# Mutating a minibinder against ribose-5-phosphate isomerase B

The target was bacterial allose-6-phosphate isomerase / ribose-5-phosphate isomerase B.

Target sequence: MKYFIAADHAGIDIKKYVKELFESKGHEVEDLGPYSKDRVDYPDFAVKVCEKVLANKNSFGILICGSGIGMSMSANKFDGIRAALCHNEYSAKMAREHNDANIMCLGERVSGYGMIEAIIDSWLASSFEGGRHEQRVEKINALGKMGSCRR

Starting binder sequence: GVEFDEEFMEWVRENPDLLRLYEEGEFEDLEFKYRLFQRARERGELEPFKRIIERIIARRMNQ

Folding the sequences together gives this model.
């Protein structure tokens, strides 16, 4: 599967670790930056990943910051994005199976190397179940459209 | 140059693929792995970190 990855400036090394881990498991990962430790605003990198995911059918995103919370908030402003903050195997599994998440958010200050691998393994082993979950995902998607036209 | 500490170098010498990177002068990749190694050691996660990196490298060798 194709993945797009970005982080804030403090997460550059963890971003590379995550990229290598996905690649070792047979997935293609494109790094959208940043590439230096110069300070950046993490929402700018959430934009880069969200735009790529929306433009590429059957692709996913990975967004990393200190807690992952700011990245998830930023990504979820985009119509068609369902970003999930994954902090353990269960949240990663549910994000895929129930919520059809297309972006994984990670907190590099929250999750160590082993936990990050466990989160990624759980995400990759899980797929959207469909059925009754489809209507709920459709309601989530509809919320994004309401903000642009009616508010 | 970067000075890798003895604990890291013992791990490098014990893993043929890491040793190859060192002998071939692939120091940017080794410096990156060293930063991850140092952080893993500070967090008490060194053993799971080492095993993960060894798996990643082993998969590359089978490409």
């Amino acid at each position: 599967m194709k993945y797009f990855i970005a982080a804030d400036h403090a997460g550059i090394d963890i971003k590379k670790y995550v990229k290598e881990l996905f690649e070792s498991k047979g997935h293609e990962v494109e790094d959208l930056g940043p590439y230096s430790k110069d300070r950046v605003d993490y929402p700018d990198f959430a934009v880069k990943v969200c735009e790529k995911v929306l433009a590429n059918k059957n692709s996913f995103g990975i967004l990393i910051c200190g807690s992952g919370i700011g990245m998830s908030m930023s990504a979820n402003k985009f119509d068609g994005i369902r970003a999930a903050l994954c902090h353990n195997e269960y949240s990663a599994k549910m994000a895929r199976e129930h919520n059809d998440a297309n972006i994984m958010c990670l907190g590099e200050r929250v999750s160590g190397y082993g936990m990050i691998e466990a989160i990624i393994d759980s995400w990759l082993a899980s797929s959207f179940e469909g059925g009754r979950h489809e209507q709920r995902v459709e309601k989530i998607n509809a919320l994004g459209k309401m903000g642009s036209c009616r508010r | 140059g970067v000075e890798f500490d003895e604990e890291f170098m013992e791990w490098v010498r014990e893993n043929p693929d890491l040793l190859r990177l060192y002998e071939e002068g692939e120091f940017e990749d080794l410096e990156f792995k060293y930063r991850l190694f140092q952080r893993a050691r500070e967090r008490g996660e060194l053993e799971p970190f080492k095993r993960i990196i060894e798996r990643i490298i082993a998969r590359r060798m089978n490409q």

All structures and binding outcomes here were computed, and none was tested by experiment.

## Round 1: F32S+R35F

On binder helix 3, Phe32 packed against target Asp13 and Lys16, and Arg35 formed a salt bridge with Asp13. With F32S+R35F, the modelled interaction got weaker. Ser32 hydrogen-bonded to Asp13 and Phe35 rested on it, which probably did not make up for the lost charge pair. The starting design remained the current lead.

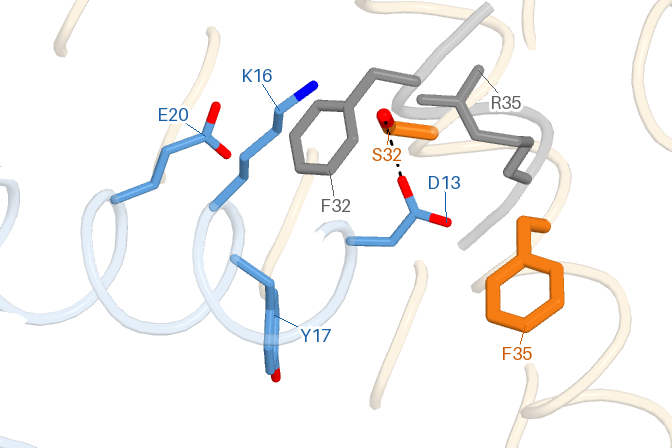
F32S+R35F near target Asp13, Lys16, Tyr17 and Glu20, with old side chains gray, new ones orange and target residues blue. Here and below, any dashes link polar atoms that lie close in one sampled model; the text goes by what most predictions agree on, which may be fewer bonds.

## Round 2: R43D+R60K

The binder's Arg43 (helix 3) hydrogen-bonded to the backbone of target Glu108, while its Arg60 (helix 4) paired with target Glu20. Predicted affinity was about unchanged, and the mutations were not kept. Asp43 made no lasting contact and Lys60 only grazed Glu20, suggesting that neither arginine was essential.

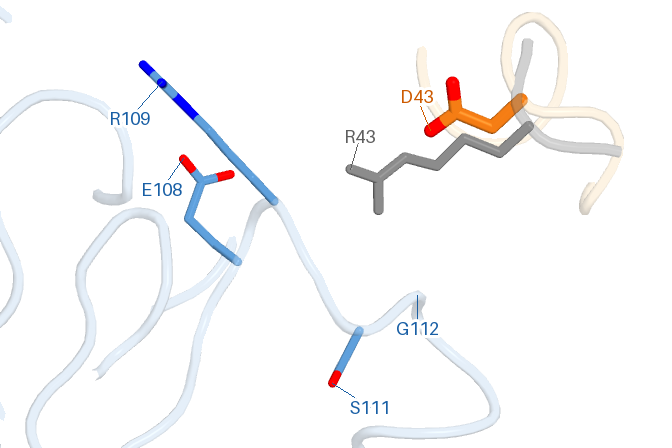
R43D near target Glu108, Arg109, Ser111 and Gly112.

## Round 3: F32Y+I52E

Binder Phe32 lay against target Asp13 and Lys16, and Ile52, on helix 4, against target Tyr17, Tyr113 and Glu117. Replacing both brought a large predicted loss. No reliable binding pose emerged. A carboxylate beside two aromatic rings and Glu117 was a plausible cause, though Tyr32 may have contributed.

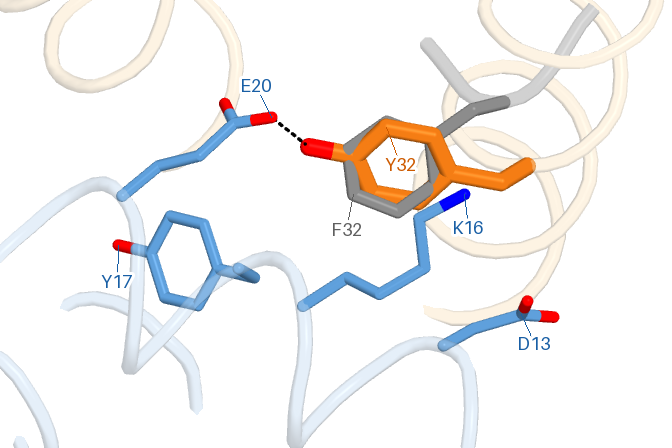
F32Y beside target Asp13, Lys16, Tyr17 and Glu20.

## Round 4: F32V+R43T

These helix 3 mutations removed the ring touching target Asp13 and Lys16 and the arginine reaching target Glu108. Predicted affinity increased, and the variant became the current lead. Val32 kept both packing partners, while Thr43 had no persistent contact. Binder Leu36 gained packing on target Ile14, and binder Glu45 on target Tyr113. Smaller side chains may have let the binder settle closer, but neither mutation was tested alone.

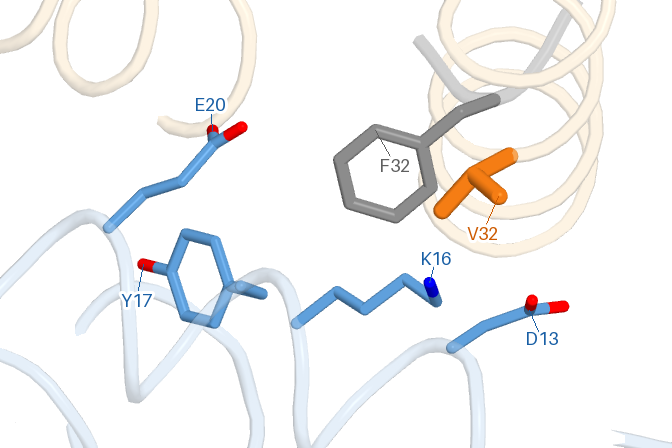
F32V with target Asp13, Lys16, Tyr17 and Glu20.

## Round 5: L36R+I56W

Binder Leu36 (helix 3) sat among target Asp13, Ile14, Tyr17 and Tyr113, and binder Ile56 (helix 4) touched target Glu20, Leu21 and Ser24. The pair was predicted to destabilize the complex severely. The binder could not be placed with confidence, perhaps because a charge and a bulky ring had entered closely packed sites.

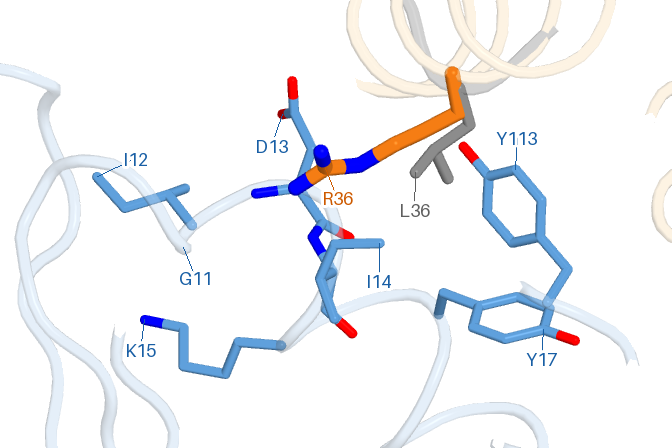
L36R laid onto the current lead's pose, near target Asp13, Ile14, Tyr17 and Tyr113.

## Round 6: P48E

Pro48, on binder helix 4, had no regular contact with the target. Glutamate there produced a predicted gain and was carried forward. Glu48 packed against target Gly114 without forming a salt bridge. The benefit may have come from that contact, from removing a proline that constrained the helix, or from both.

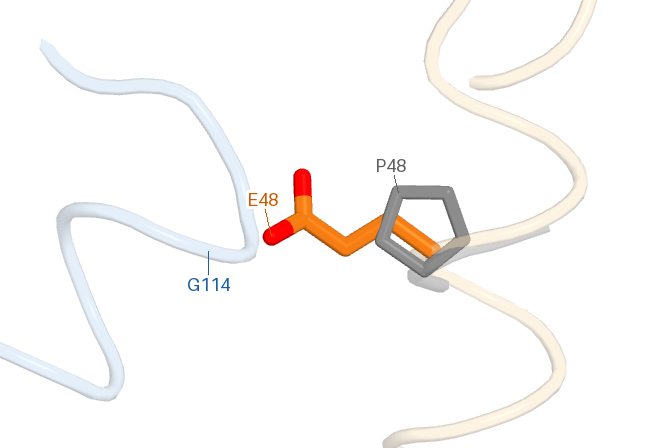
P48E next to target Gly114.

## Round 7: D17N+I57M

Neither Asp17 (binder helix 2) nor Ile57 (binder helix 4) consistently touched the target. The modelled interaction got stronger, making this variant the current lead. The new side chains also stayed off the interface, while binder Arg60, by then paired with target Glu23, returned to Glu20. Direct contacts did not explain the gain.

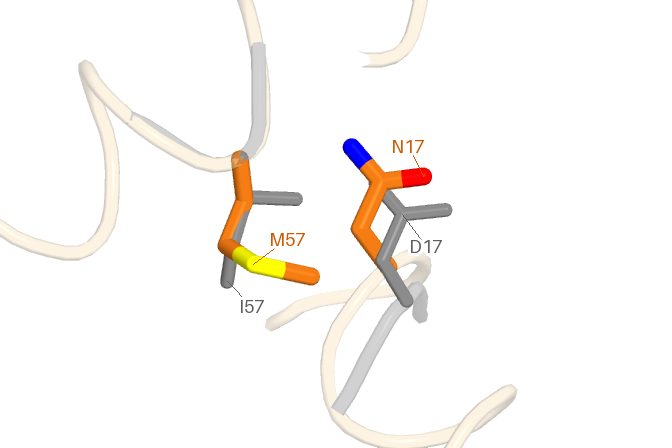
D17N+I57M, with no target residue close enough to draw.

## Round 8: V32H+K33I

On binder helix 3, Val32 packed against target Asp13 and Lys16, and Lys33 formed a salt bridge with target Glu20. Predicted affinity decreased sharply. His32 touched Lys16 and hydrogen-bonded to Glu20, but Ile33 found no partner, and binder Leu36 lost its packing on target Ile14. The hydrogen bond was probably a poor substitute for the salt bridge.

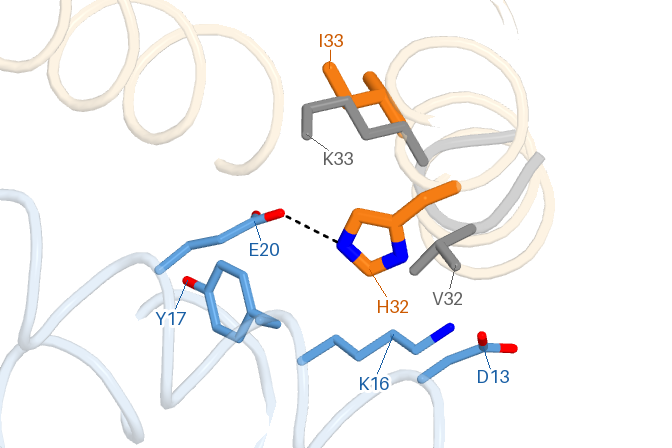
V32H+K33I near target Asp13, Lys16, Tyr17 and Glu20.

## Round 9: R39K+I53T

Binder Arg39 (helix 3) only brushed target Glu108, Arg109 and Tyr113, while Ile53 (helix 4) leaned on target Tyr17. The modelled interaction held about level, so the current lead stood. Lys39 formed a salt bridge with Glu108, and Thr53 hydrogen-bonded to Tyr17. These polar contacts may only have repaid the cost of displacing water.

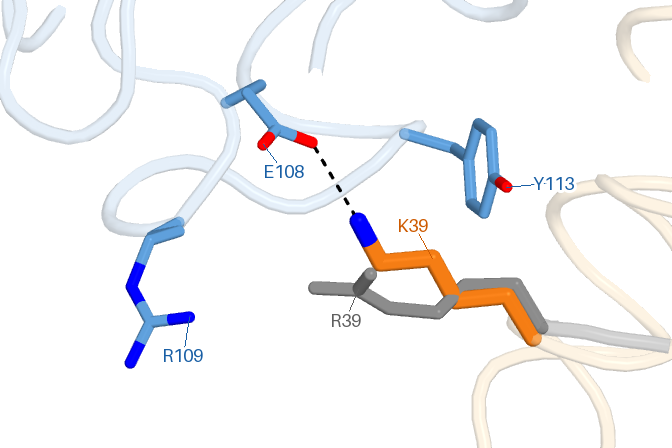
R39K beside target Glu108, Arg109 and Tyr113.

## Round 10: L36H+R39V

Binder Leu36 nestled among target Asp13, Ile14, Tyr17 and Tyr113, whereas binder Arg39 made only glancing contacts. A large predicted loss followed their replacement, leaving no dependable pose. Polar histidine at the well-packed leucine site seemed the likelier cause, although it was not isolated.

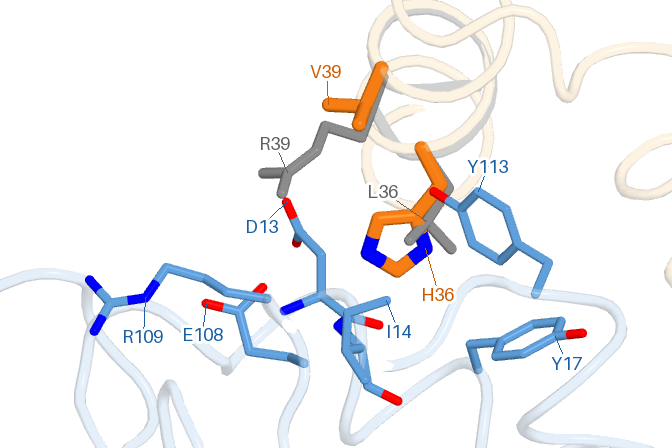
L36H+R39V laid onto the current lead's pose, near target Ile14, Tyr17, Glu108 and Tyr113.

## Round 11: I56V

This mutation trimmed one carbon from binder Ile56, which touched target Glu20, Leu21 and Ser24. Predicted affinity stayed much the same, and isoleucine was retained. Val56 lost Leu21 but kept the other two partners, so a smaller branched hydrophobic residue apparently sufficed.

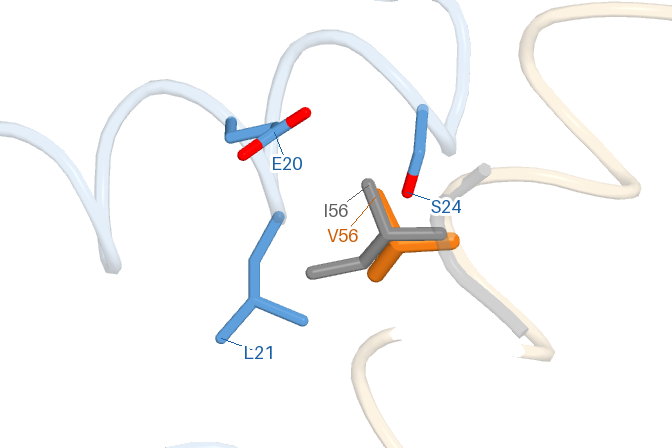
I56V with target Glu20, Leu21 and Ser24.

## Round 12: V32H+I52F

Rings replaced binder Val32, which contacted target Asp13 and Lys16, and binder Ile52, which contacted target Tyr17, Tyr113 and Glu117. The modelled interaction got far weaker. Without a trustworthy pose, new contacts could not be read, but the rings may have fitted poorly where branched side chains had sat.

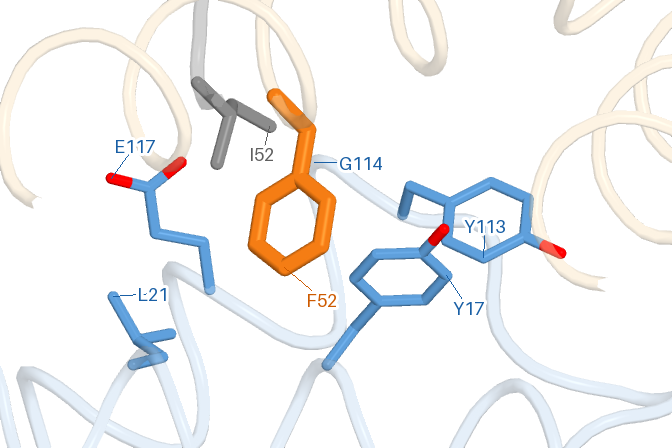
I52F near target Tyr17, Leu21, Tyr113 and Glu117.

## Round 13: R35D+I56Q

Binder Arg35 paired with target Asp13 and lay against target Lys37, while binder Ile56 covered target Glu20, Leu21 and Ser24. These mutations were predicted to destabilize the complex greatly, and no clear pose remained. Asp35 probably repelled Asp13, and Gln56 may have given up useful hydrophobic packing.

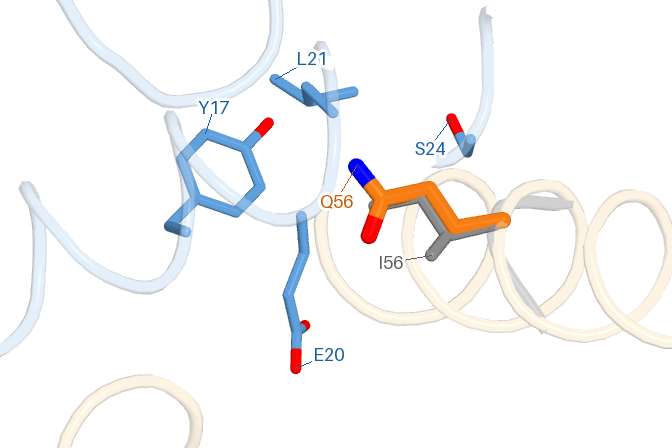
I56Q laid onto the current lead's pose, beside target Tyr17, Glu20, Leu21 and Ser24.

## Round 14: E45I+I56T

On binder helix 4, Glu45 hydrogen-bonded to the backbone of target Tyr113, and Ile56 met target Glu20, Leu21 and Ser24. The result was a steep predicted loss. Thr56 kept the same neighbours, and Ile45 touched Tyr113 without the hydrogen bond. Binder Leu36 and Glu48 lost their packing on target Tyr17 and Gly114, respectively. The missing bond may have loosened this region, though threonine's polarity could also have mattered.

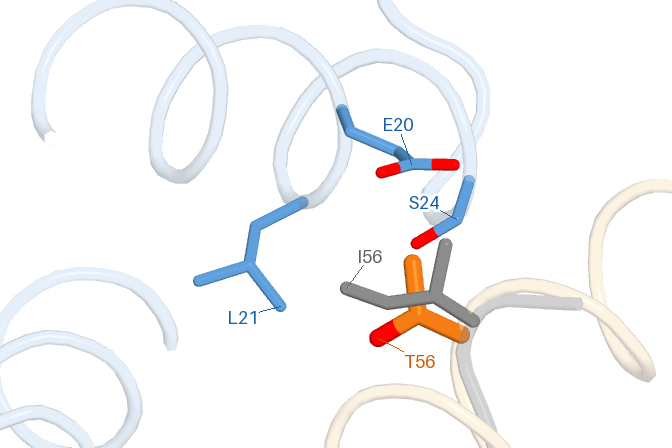
I56T against target Glu20, Leu21 and Ser24.

## Round 15: R35Y+I56S

Binder Arg35 supplied the salt bridge to target Asp13, and binder Ile56 the packing around target Leu21. Predicted affinity decreased greatly, and the binder's placement became uncertain. Tyrosine could not supply the charge, and serine was probably too small and polar to replace isoleucine.

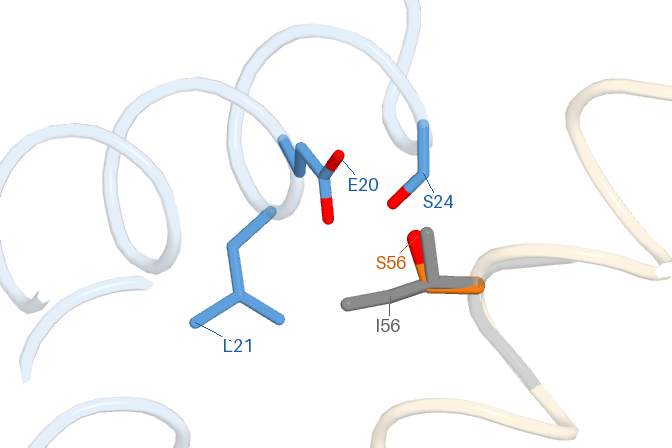
I56S laid onto the current lead's pose, near target Glu20, Leu21 and Ser24.

## Round 16: V32S+I52F

Binder Val32 rested on target Asp13 and Lys16, and binder Ile52 on target Tyr17, Tyr113 and Glu117. Changing both made the modelled interaction much weaker. Ser32 hydrogen-bonded to Asp13 and touched Tyr17, while Phe52 kept both tyrosines but traded Glu117 for target Ile14. Binder Lys33 lost its salt bridge to target Glu20, suggesting a shifted fit that new polar contacts did not rescue.

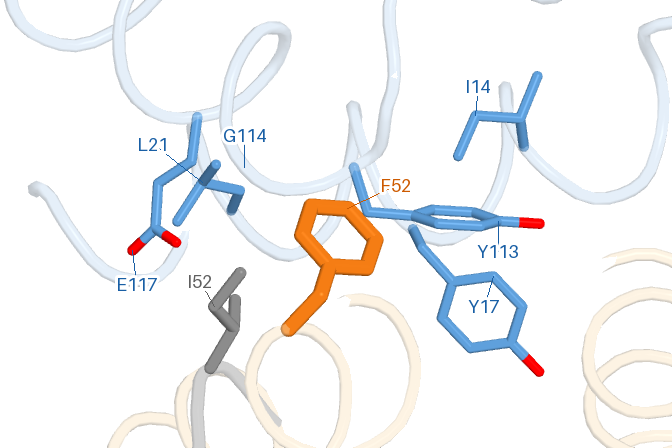
I52F among target Ile14, Tyr17, Tyr113 and Glu117.

## Round 17: L36V+I52M

Binder Leu36 and Ile52 both packed against target Tyr17 and Tyr113. The predicted loss from mutating them was large, and no convincing pose was found. Both replacements were hydrophobic, so shape probably mattered at one or both sites.

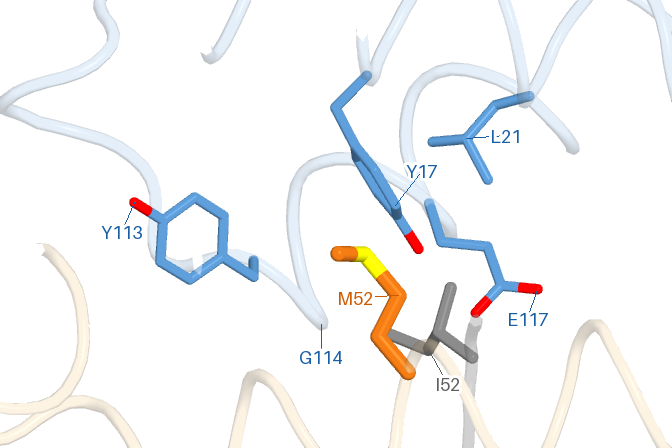
I52M beside target Tyr17, Leu21, Tyr113 and Glu117.

## Final design: D17N+F32V+R43T+P48E+I57M

The design from round 7 was the best overall, with a confidently modelled interface and a large predicted gain over the start.

Final binder sequence: GVEFDEEFMEWVRENPNLLRLYEEGEFEDLEVKYRLFQRARETGELEEFKRIIERIMARRMNQ

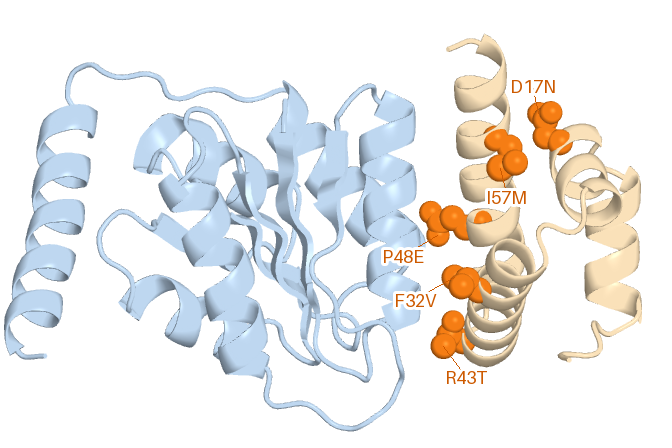
The final complex, with the target pale blue, the binder pale orange and the side chains that differ from the start as orange spheres.

## What the target wants from a binder

The predictions favored an aliphatic centre, with binder Leu36 and Ile52 against target Tyr17 and Tyr113. Every variant that altered either fared far worse, though each carried a second mutation. At binder position 56, facing target Glu20, Leu21 and Ser24, isoleucine and valine served about equally, whereas polar residues and tryptophan appeared only in pairs with large predicted losses.

Around that centre, the models favored positive binder residues opposite the target's acids: Lys33 with Glu20, and Arg35 with Asp13. They also favored keeping binder Glu45 as a hydrogen-bond acceptor for the backbone of target Tyr113. Binder Arg55 paired with target Glu117 but was never varied. Glutamate was preferred to proline at binder position 48, and compact valine at 32 was part of a predicted gain, while positions 39, 43, 53 and 60 tolerated some change.

The predictions argued against putting charges or rings at binder positions 36 and 52, giving up the salt bridges at 33 and 35, or expecting extra hydrogen bonds to compensate for disturbed packing.